# Review of a helical minibinder against a DUF4265 domain

An exposed loop methionine marks the binding site on this DUF4265 domain-containing protein from Bacteroidota. Around it lie hydrophobic and aromatic side chains, with glutamates along the rim. The starting design, an 88-residue minibinder, meets this surface mainly through helices 1, 3 and 4.

Target sequence: MPNDNLVKILFNFYSDILEEQTNETMWAEVIDGEKGLYKIDNIPFYVPRLASGDIVLAEYDEAQSMLTYLETIEYSGNSTIHIIIMDEELEMERLINLFEEMDCPSEGFNERYLALEIPANVDYIPVKRMLDQMEKDEVIGYAETCLSVNHQYKDFHLPL

Starting binder: MSEEEKRREVLKLLRKAFRRVRELPELYREEYGLPRKDLYKNPEYVKRLREILREYREAAANLGGSEEEQNVFVFGLAFKADYSYLPQ

Backbone model:
Amino acid sequence: MPNDNLVKILFNFYSDILEEQTNETMWAEVIDGEKGLYKIDNIPFYVPRLASGDIVLAEYDEAQSMLTYLETIEYSGNSTIHIIIMDEELEMERLINLFEEMDCPSEGFNERYLALEIPANVDYIPVKRMLDQMEKDEVIGYAETCLSVNHQYKDFHLPL
Amino acid sequence: MSEEEKRREVLKLLRKAFRRVRELPELYREEYGLPRKDLYKNPEYVKRLREILREYREAAANLGGSEEEQNVFVFGLAFKADYSYLPQ
């Protein structure tokens, strides 16, 4: 199907740390509807180990009346970072613009929760250094919820 | 308490929770002798982590903040403490 043929996919997942079931819907481009292959078209807010551009297998679930995620078939090489703004004076738009200048798109969930994409061809280290400094200053908290092979870092000076 | 005051207090709770989550690996890594990447396999580490998250969730709920906002913040804390790609 053409690139503008977007569908919604329901992701059900269990958080081991929270001991909770939860879900999220994602937009996806149809790659091969007969084989159930879809390419994720936005940045996840809740689903772990998923990034925009990943190709997933999904099939229609009658009970939920939605296409439903089964497994990830191919990783895009993009990464997903989740950020919570903890400073009263930092506006999310300023942070979004900063990341855009670094070629990293982002999507806001609300005024304080941001999902950041690191594209496969972008050097993550400068971004990570900035995130680490802001976290040290308690301006943000952040998590690397999906780091692709392109953004794995080797830093013998990292604490923890 | 005004909505601004509730929001400010929730942010204080959140900063405390992030601090506790960031500090927990060092405390438990030295005590249990595990590499950071393996701490999540230790039941006692996971138990303490869940206690931090539960305490945050309960304290924030007592302030009467938005459930949707609290839920997203709890997920952010869990992601900080949960599965990610780490060096080594």

All structures and binding effects here are computed, not measured. Each candidate makes substitutions in the binder and is compared with the baseline, the best design up to that point.

## Helix 4 and the central surface

The first candidate is p.Lys80Trp. Binder Lys80 forms a salt bridge with target Glu135 and a hydrogen bond to the backbone of target Tyr142. Should the substitution be adopted, the target is predicted to be held more weakly. Tryptophan hydrogen-bonds to both partners and lies against them and target Gly141, but it is neutral. The extra packing probably fails to repay the lost charge pair.

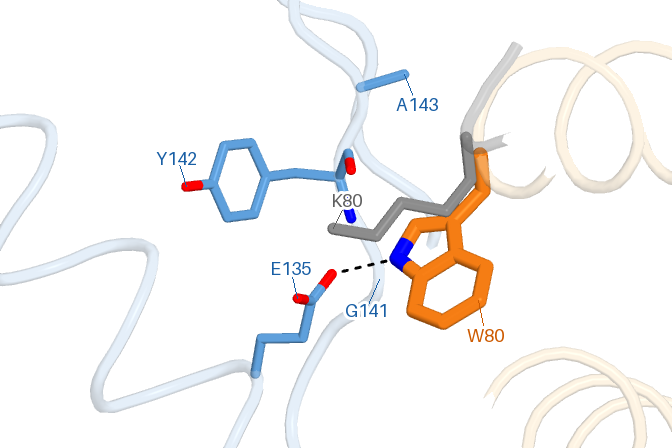
Substitution p.Lys80Trp beside target Glu135, Gly141 and Tyr142, with the old side chain gray, the new one orange and target residues blue. In every panel, a dashed line is a polar contact in that particular model; a bond that most other predictions lack is treated as absent in the text.

Next, p.Phe75Gln replaces a ring that rests against target Phe13, Leu18, Thr22 and Tyr46. This variant is computed to bind more strongly and becomes the baseline. Glutamine retains only the Tyr46 contact, so the contacts do not explain the gain. One possibility is that the rigid ring fits this partly polar spot less comfortably than a flexible amide.

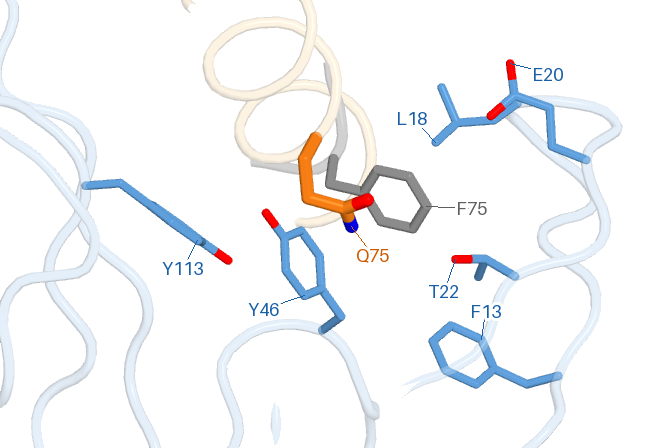
Substitution p.Phe75Gln among target Phe13, Leu18, Thr22 and Tyr46.

## The acidic rim

Candidate p.Arg8Tyr removes an arginine that lies along target Glu88 and forms a salt bridge with it. So edited, the binder is expected to bind about as strongly, and the baseline stands. Tyrosine keeps the packing without the charge, suggesting that this bridge contributes little.

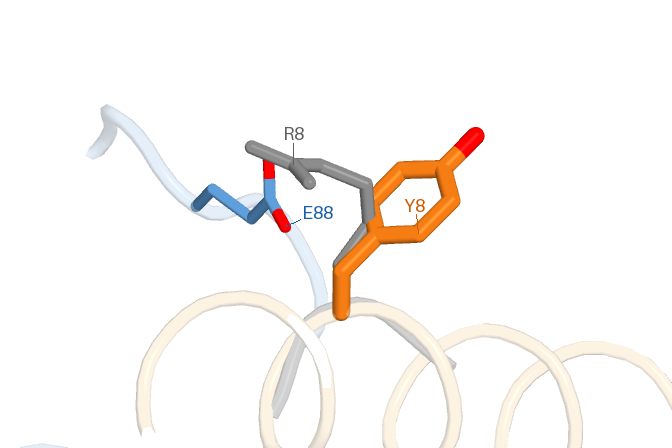
Substitution p.Arg8Tyr next to target Glu88.

The pair p.Arg57Tyr and p.Phe73Tyr alters a salt bridge to target Glu20 and a ring set against target Ile84 and Arg112, respectively. The modelled variant may well bind as tightly as the baseline, and is not retained. Binder Tyr57 finds no stable partner, while Tyr73 keeps the phenylalanine's contacts. Unless the effects cancel, both the lost bridge and the added hydroxyl are tolerated.

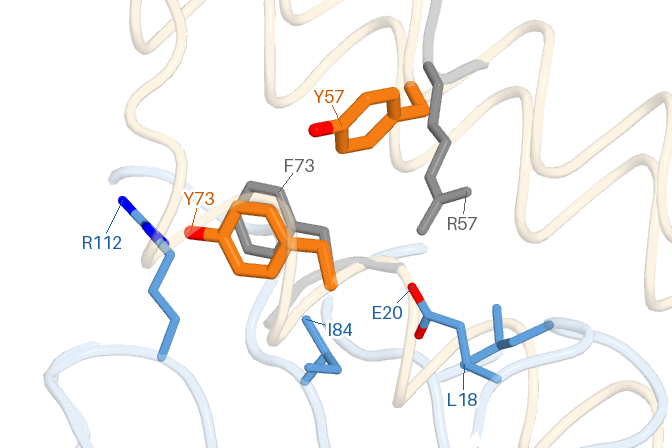
Substitutions p.Phe73Tyr and p.Arg57Tyr with target Leu18, Glu20, Ile84 and Arg112.

Candidate p.Arg8Asn revisits the arginine paired with target Glu88. Carrying it, the binder is essentially unchanged in predicted binding, so Arg8 stays. Asparagine still touches Glu88, and binder Arg15 takes over the salt bridge. As with tyrosine, position 8 appears not to need a charge.

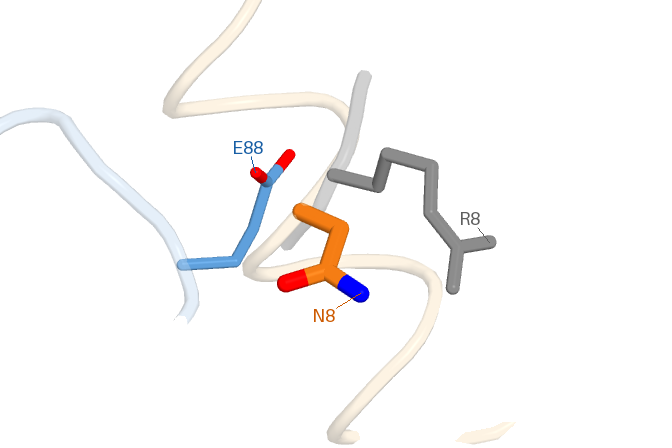
Substitution p.Arg8Asn next to target Glu88.

In p.Arg22Glu, the charge is reversed on a side chain that leans on target Glu135. Were it adopted, the target would be held about equally tightly in the model, so the baseline remains. The new glutamate sits near Glu135 with no evident penalty, perhaps because solvent and binder Lys80 soften the repulsion.

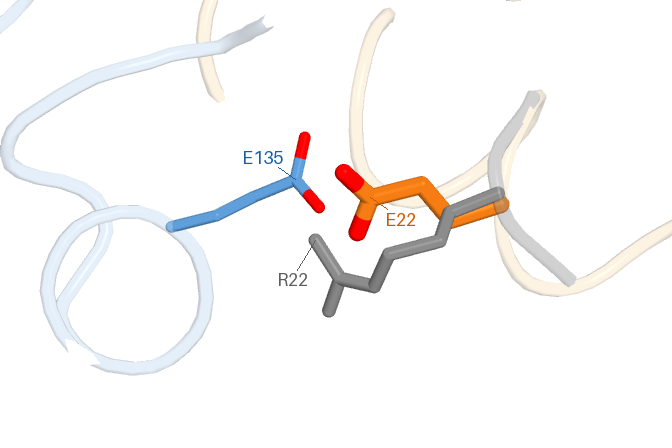
Substitution p.Arg22Glu near target Glu135.

## The methionine patch, the aromatic patch and their edges

Candidate p.Leu11Val with p.Phe79Tyr changes two hydrophobic residues. Binder Leu11 touches target Met86, Glu88 and Arg112, while Phe79 nestles among target Tyr46, Pro48, His82 and Thr145. The computed binding is weaker, and the pair is dropped. Valine no longer reaches Glu88; tyrosine hydrogen-bonds to the Tyr46 backbone but loses His82. Either loss of fit could be responsible.

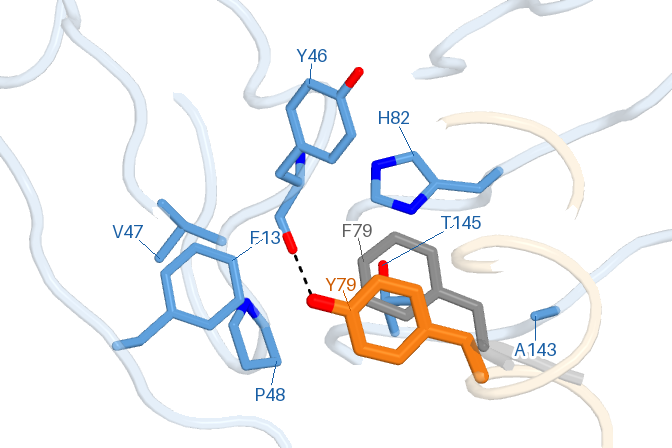
Substitution p.Phe79Tyr among target Tyr46, Pro48, His82 and Thr145.

The next pair is p.Leu14Glu and p.Tyr83Trp. Binder Leu14 covers target Met86, whereas Tyr83 only grazes target Arg49. With these substitutions, the binder is predicted to bind less strongly, and neither is kept. Glutamate gains a salt bridge to target Arg112 but leaves Met86, and tryptophan makes no lasting contact. Placing a charge beside a hydrophobic patch is the likelier cost, though it is not tested alone.

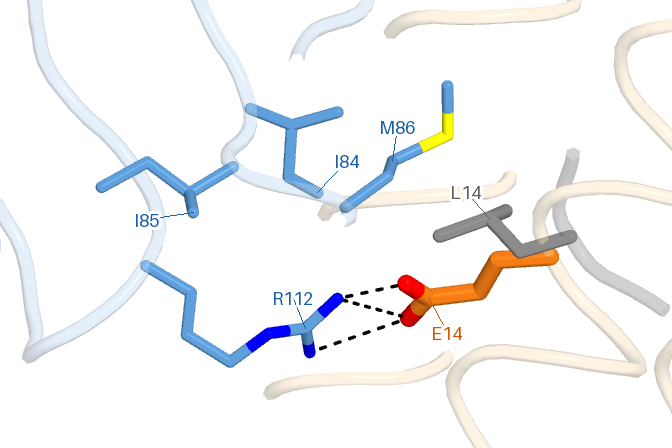
Substitution p.Leu14Glu near target Ile84, Met86 and Arg112.

Candidate p.Leu53Glu with p.Gln75Leu replaces a leucine that brushes target Ile17 and Leu18, and the glutamine on target Tyr46. The prediction is that it binds far less tightly, leaving the baseline in place. Neither new residue holds a steady contact, the binder shifts, and its Val72 leaves target Phe109 and Tyr113. Glutamate may be unwelcome beside a loop that is hydrophobic and flanked by acids, but the two effects cannot be separated.

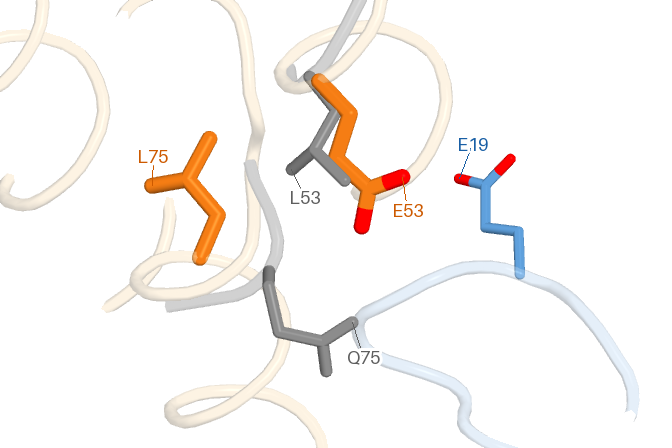
Substitutions p.Gln75Leu and p.Leu53Glu with target Glu19, the old binder laid onto the new pose.

The combination p.Leu11Phe and p.Phe79Leu again changes the leucine by target Met86 and the ring against target Tyr46, Pro48, His82 and Thr145. Carrying both, the binder is impaired in predicted binding, and they are set aside. Phenylalanine at 11 adds target Asp87, but leucine at 79 keeps only Thr145, and the pose moves. The aromatic patch plausibly needs a full ring, although position 11 has changed too.

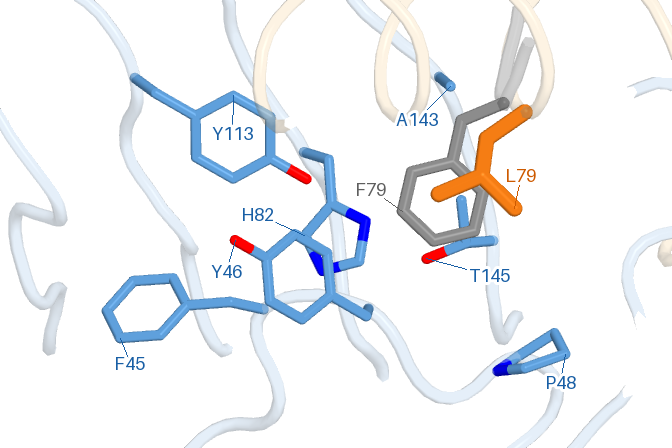
Substitution p.Phe79Leu among target Tyr46, Pro48, His82 and Thr145.

## Helices 1 and 3 at the periphery

Candidate p.Arg19Tyr gives up a salt bridge with target Glu138. Should it be adopted, the expected hold on the target is about the same, so the baseline stands. Tyrosine lies against Glu138 and hydrogen-bonds to the backbone of target Ile140, apparently an even trade.

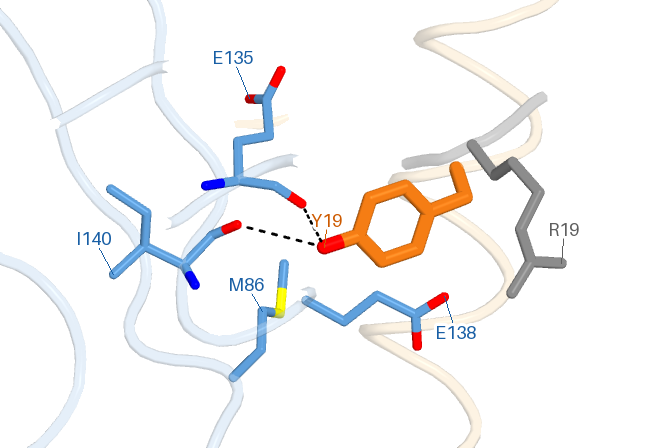
Substitution p.Arg19Tyr beside target Glu138 and Ile140.

The pair p.Glu26Val and p.Arg29Leu replaces a glutamate with no stable target contact and an arginine that skims target Leu160. The variant is computed to bind about as strongly as the baseline and is not carried forward. Both new side chains meet target Leu158, but this terminal tail may be too mobile to reward hydrophobic packing.

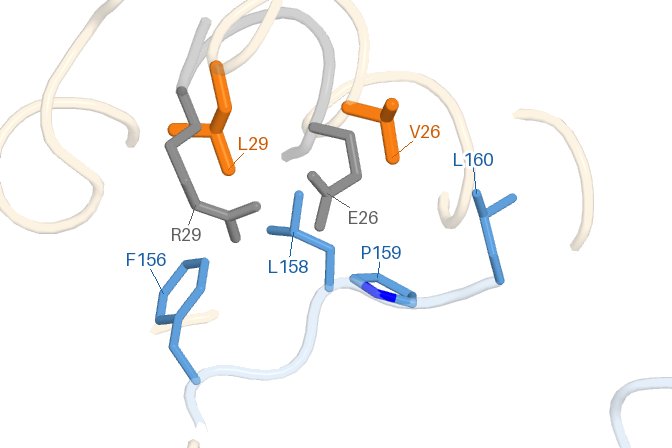
Substitutions p.Arg29Leu and p.Glu26Val near target Leu158 and Leu160.

Candidate p.Leu49Gln with p.Arg50Tyr alters helix 3. Binder Leu49 rests on target Ile17, while Arg50 forms a salt bridge with target Glu19 and a hydrogen bond to the backbone of target Asp16. Edited this way, the binder is predicted to bind much less strongly, and the pair is discarded. Glutamine loses Ile17, tyrosine merely touches Asp16, and the pose shifts, with binder Arg54 now pairing with Glu19. Together, the original residues probably fix helix 3 against this loop.

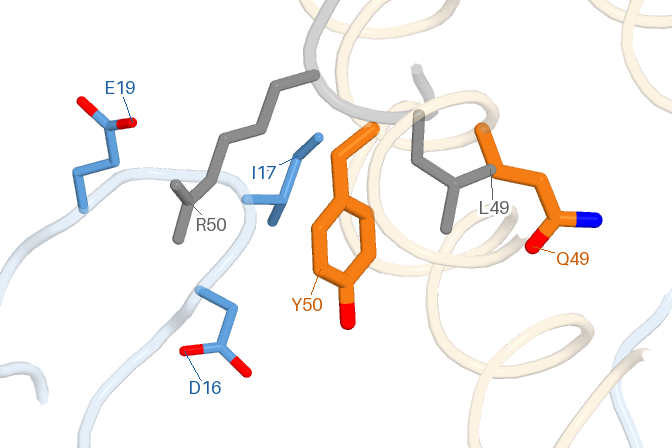
Substitutions p.Arg50Tyr and p.Leu49Gln by target Asp16, Ile17 and Glu19.

In p.Arg22Lys with p.Leu49Val, the outgoing residues touch target Glu135 and Ile17, respectively. The modelled variant may well bind as tightly as the baseline, which is retained. Valine preserves the Ile17 contact, and lysine adds a salt bridge to Glu135. Since glutamate at 22 is also neutral in effect, charge there seems to matter little.

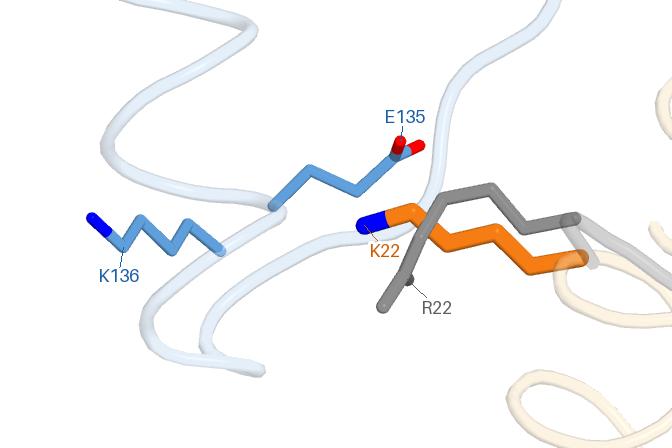
Substitution p.Arg22Lys near target Glu135 and Lys136.

## The strands beneath helices 4 and 1

Candidate p.Tyr40Asp with p.Val72Thr changes a helix 2 tyrosine that has no steady target contact and a valine against target Phe109 and Tyr113. Carrying both, the binder is improved in predicted binding and becomes the baseline. Threonine, similar in shape to valine, keeps that packing and adds a hydrogen bond to target Asn110. This is the plausible source of the gain, but binder Asp40, though also without a target contact, could contribute indirectly.

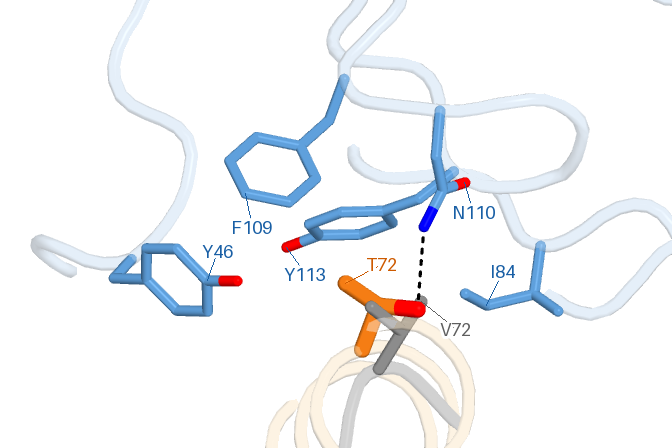
Substitution p.Val72Thr beside target Phe109, Asn110 and Tyr113.

The pair p.Leu14Ile and p.Phe18Trp changes the leucine on target Met86 and the ring over target Ile84, Met86 and Gly141. Should both be adopted, the target is predicted to be held more weakly, so they are left out. Isoleucine keeps Met86, while tryptophan also reaches target Tyr142 and hydrogen-bonds to Glu135. These contacts do not account for the decline; the larger ring or isoleucine's branching may strain the fit.

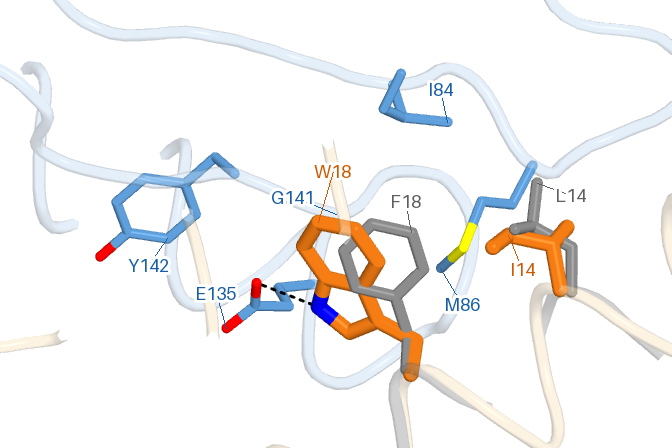
Substitutions p.Phe18Trp and p.Leu14Ile among target Ile84, Met86, Glu135, Gly141 and Tyr142.

## What the target wants

The best design carries p.Tyr40Asp, p.Val72Thr and p.Phe75Gln. It is predicted to bind better than the starting design, with a confidently modelled interface.

Final binder: MSEEEKRREVLKLLRKAFRRVRELPELYREEYGLPRKDLDKNPEYVKRLREILREYREAAANLGGSEEEQNTFVQGLAFKADYSYLPQ

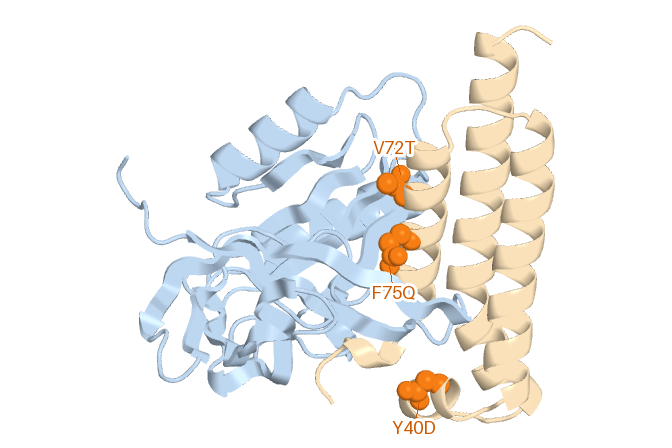
The final complex, with the target pale blue, the binder pale orange and side chains that differ from the start as orange spheres.

The predictions favor leucines at binder positions 11 and 14 and phenylalanine at 18 around target Met86, with phenylalanine at 79 on the Tyr46, Pro48 and His82 patch. They favor a hydrophobic residue at 49 against target Ile17, alongside Arg50 facing target Glu19. These preferences all come from paired substitutions, as does the one for threonine at 72 beside target Asn110. Single substitutions support glutamine over phenylalanine at 75, and lysine over tryptophan at 80, opposite target Glu135.

Binder positions 8, 19, 22, 26, 29 and 57 appear permissive, and extra contacts there bring no clear predicted benefit. The computed results argue against acids at 14 or 53 beside the target's hydrophobic residues, against stripping helix 3 of its hold on the Ile17 loop, and against choosing a bulkier ring simply because it touches more of the target.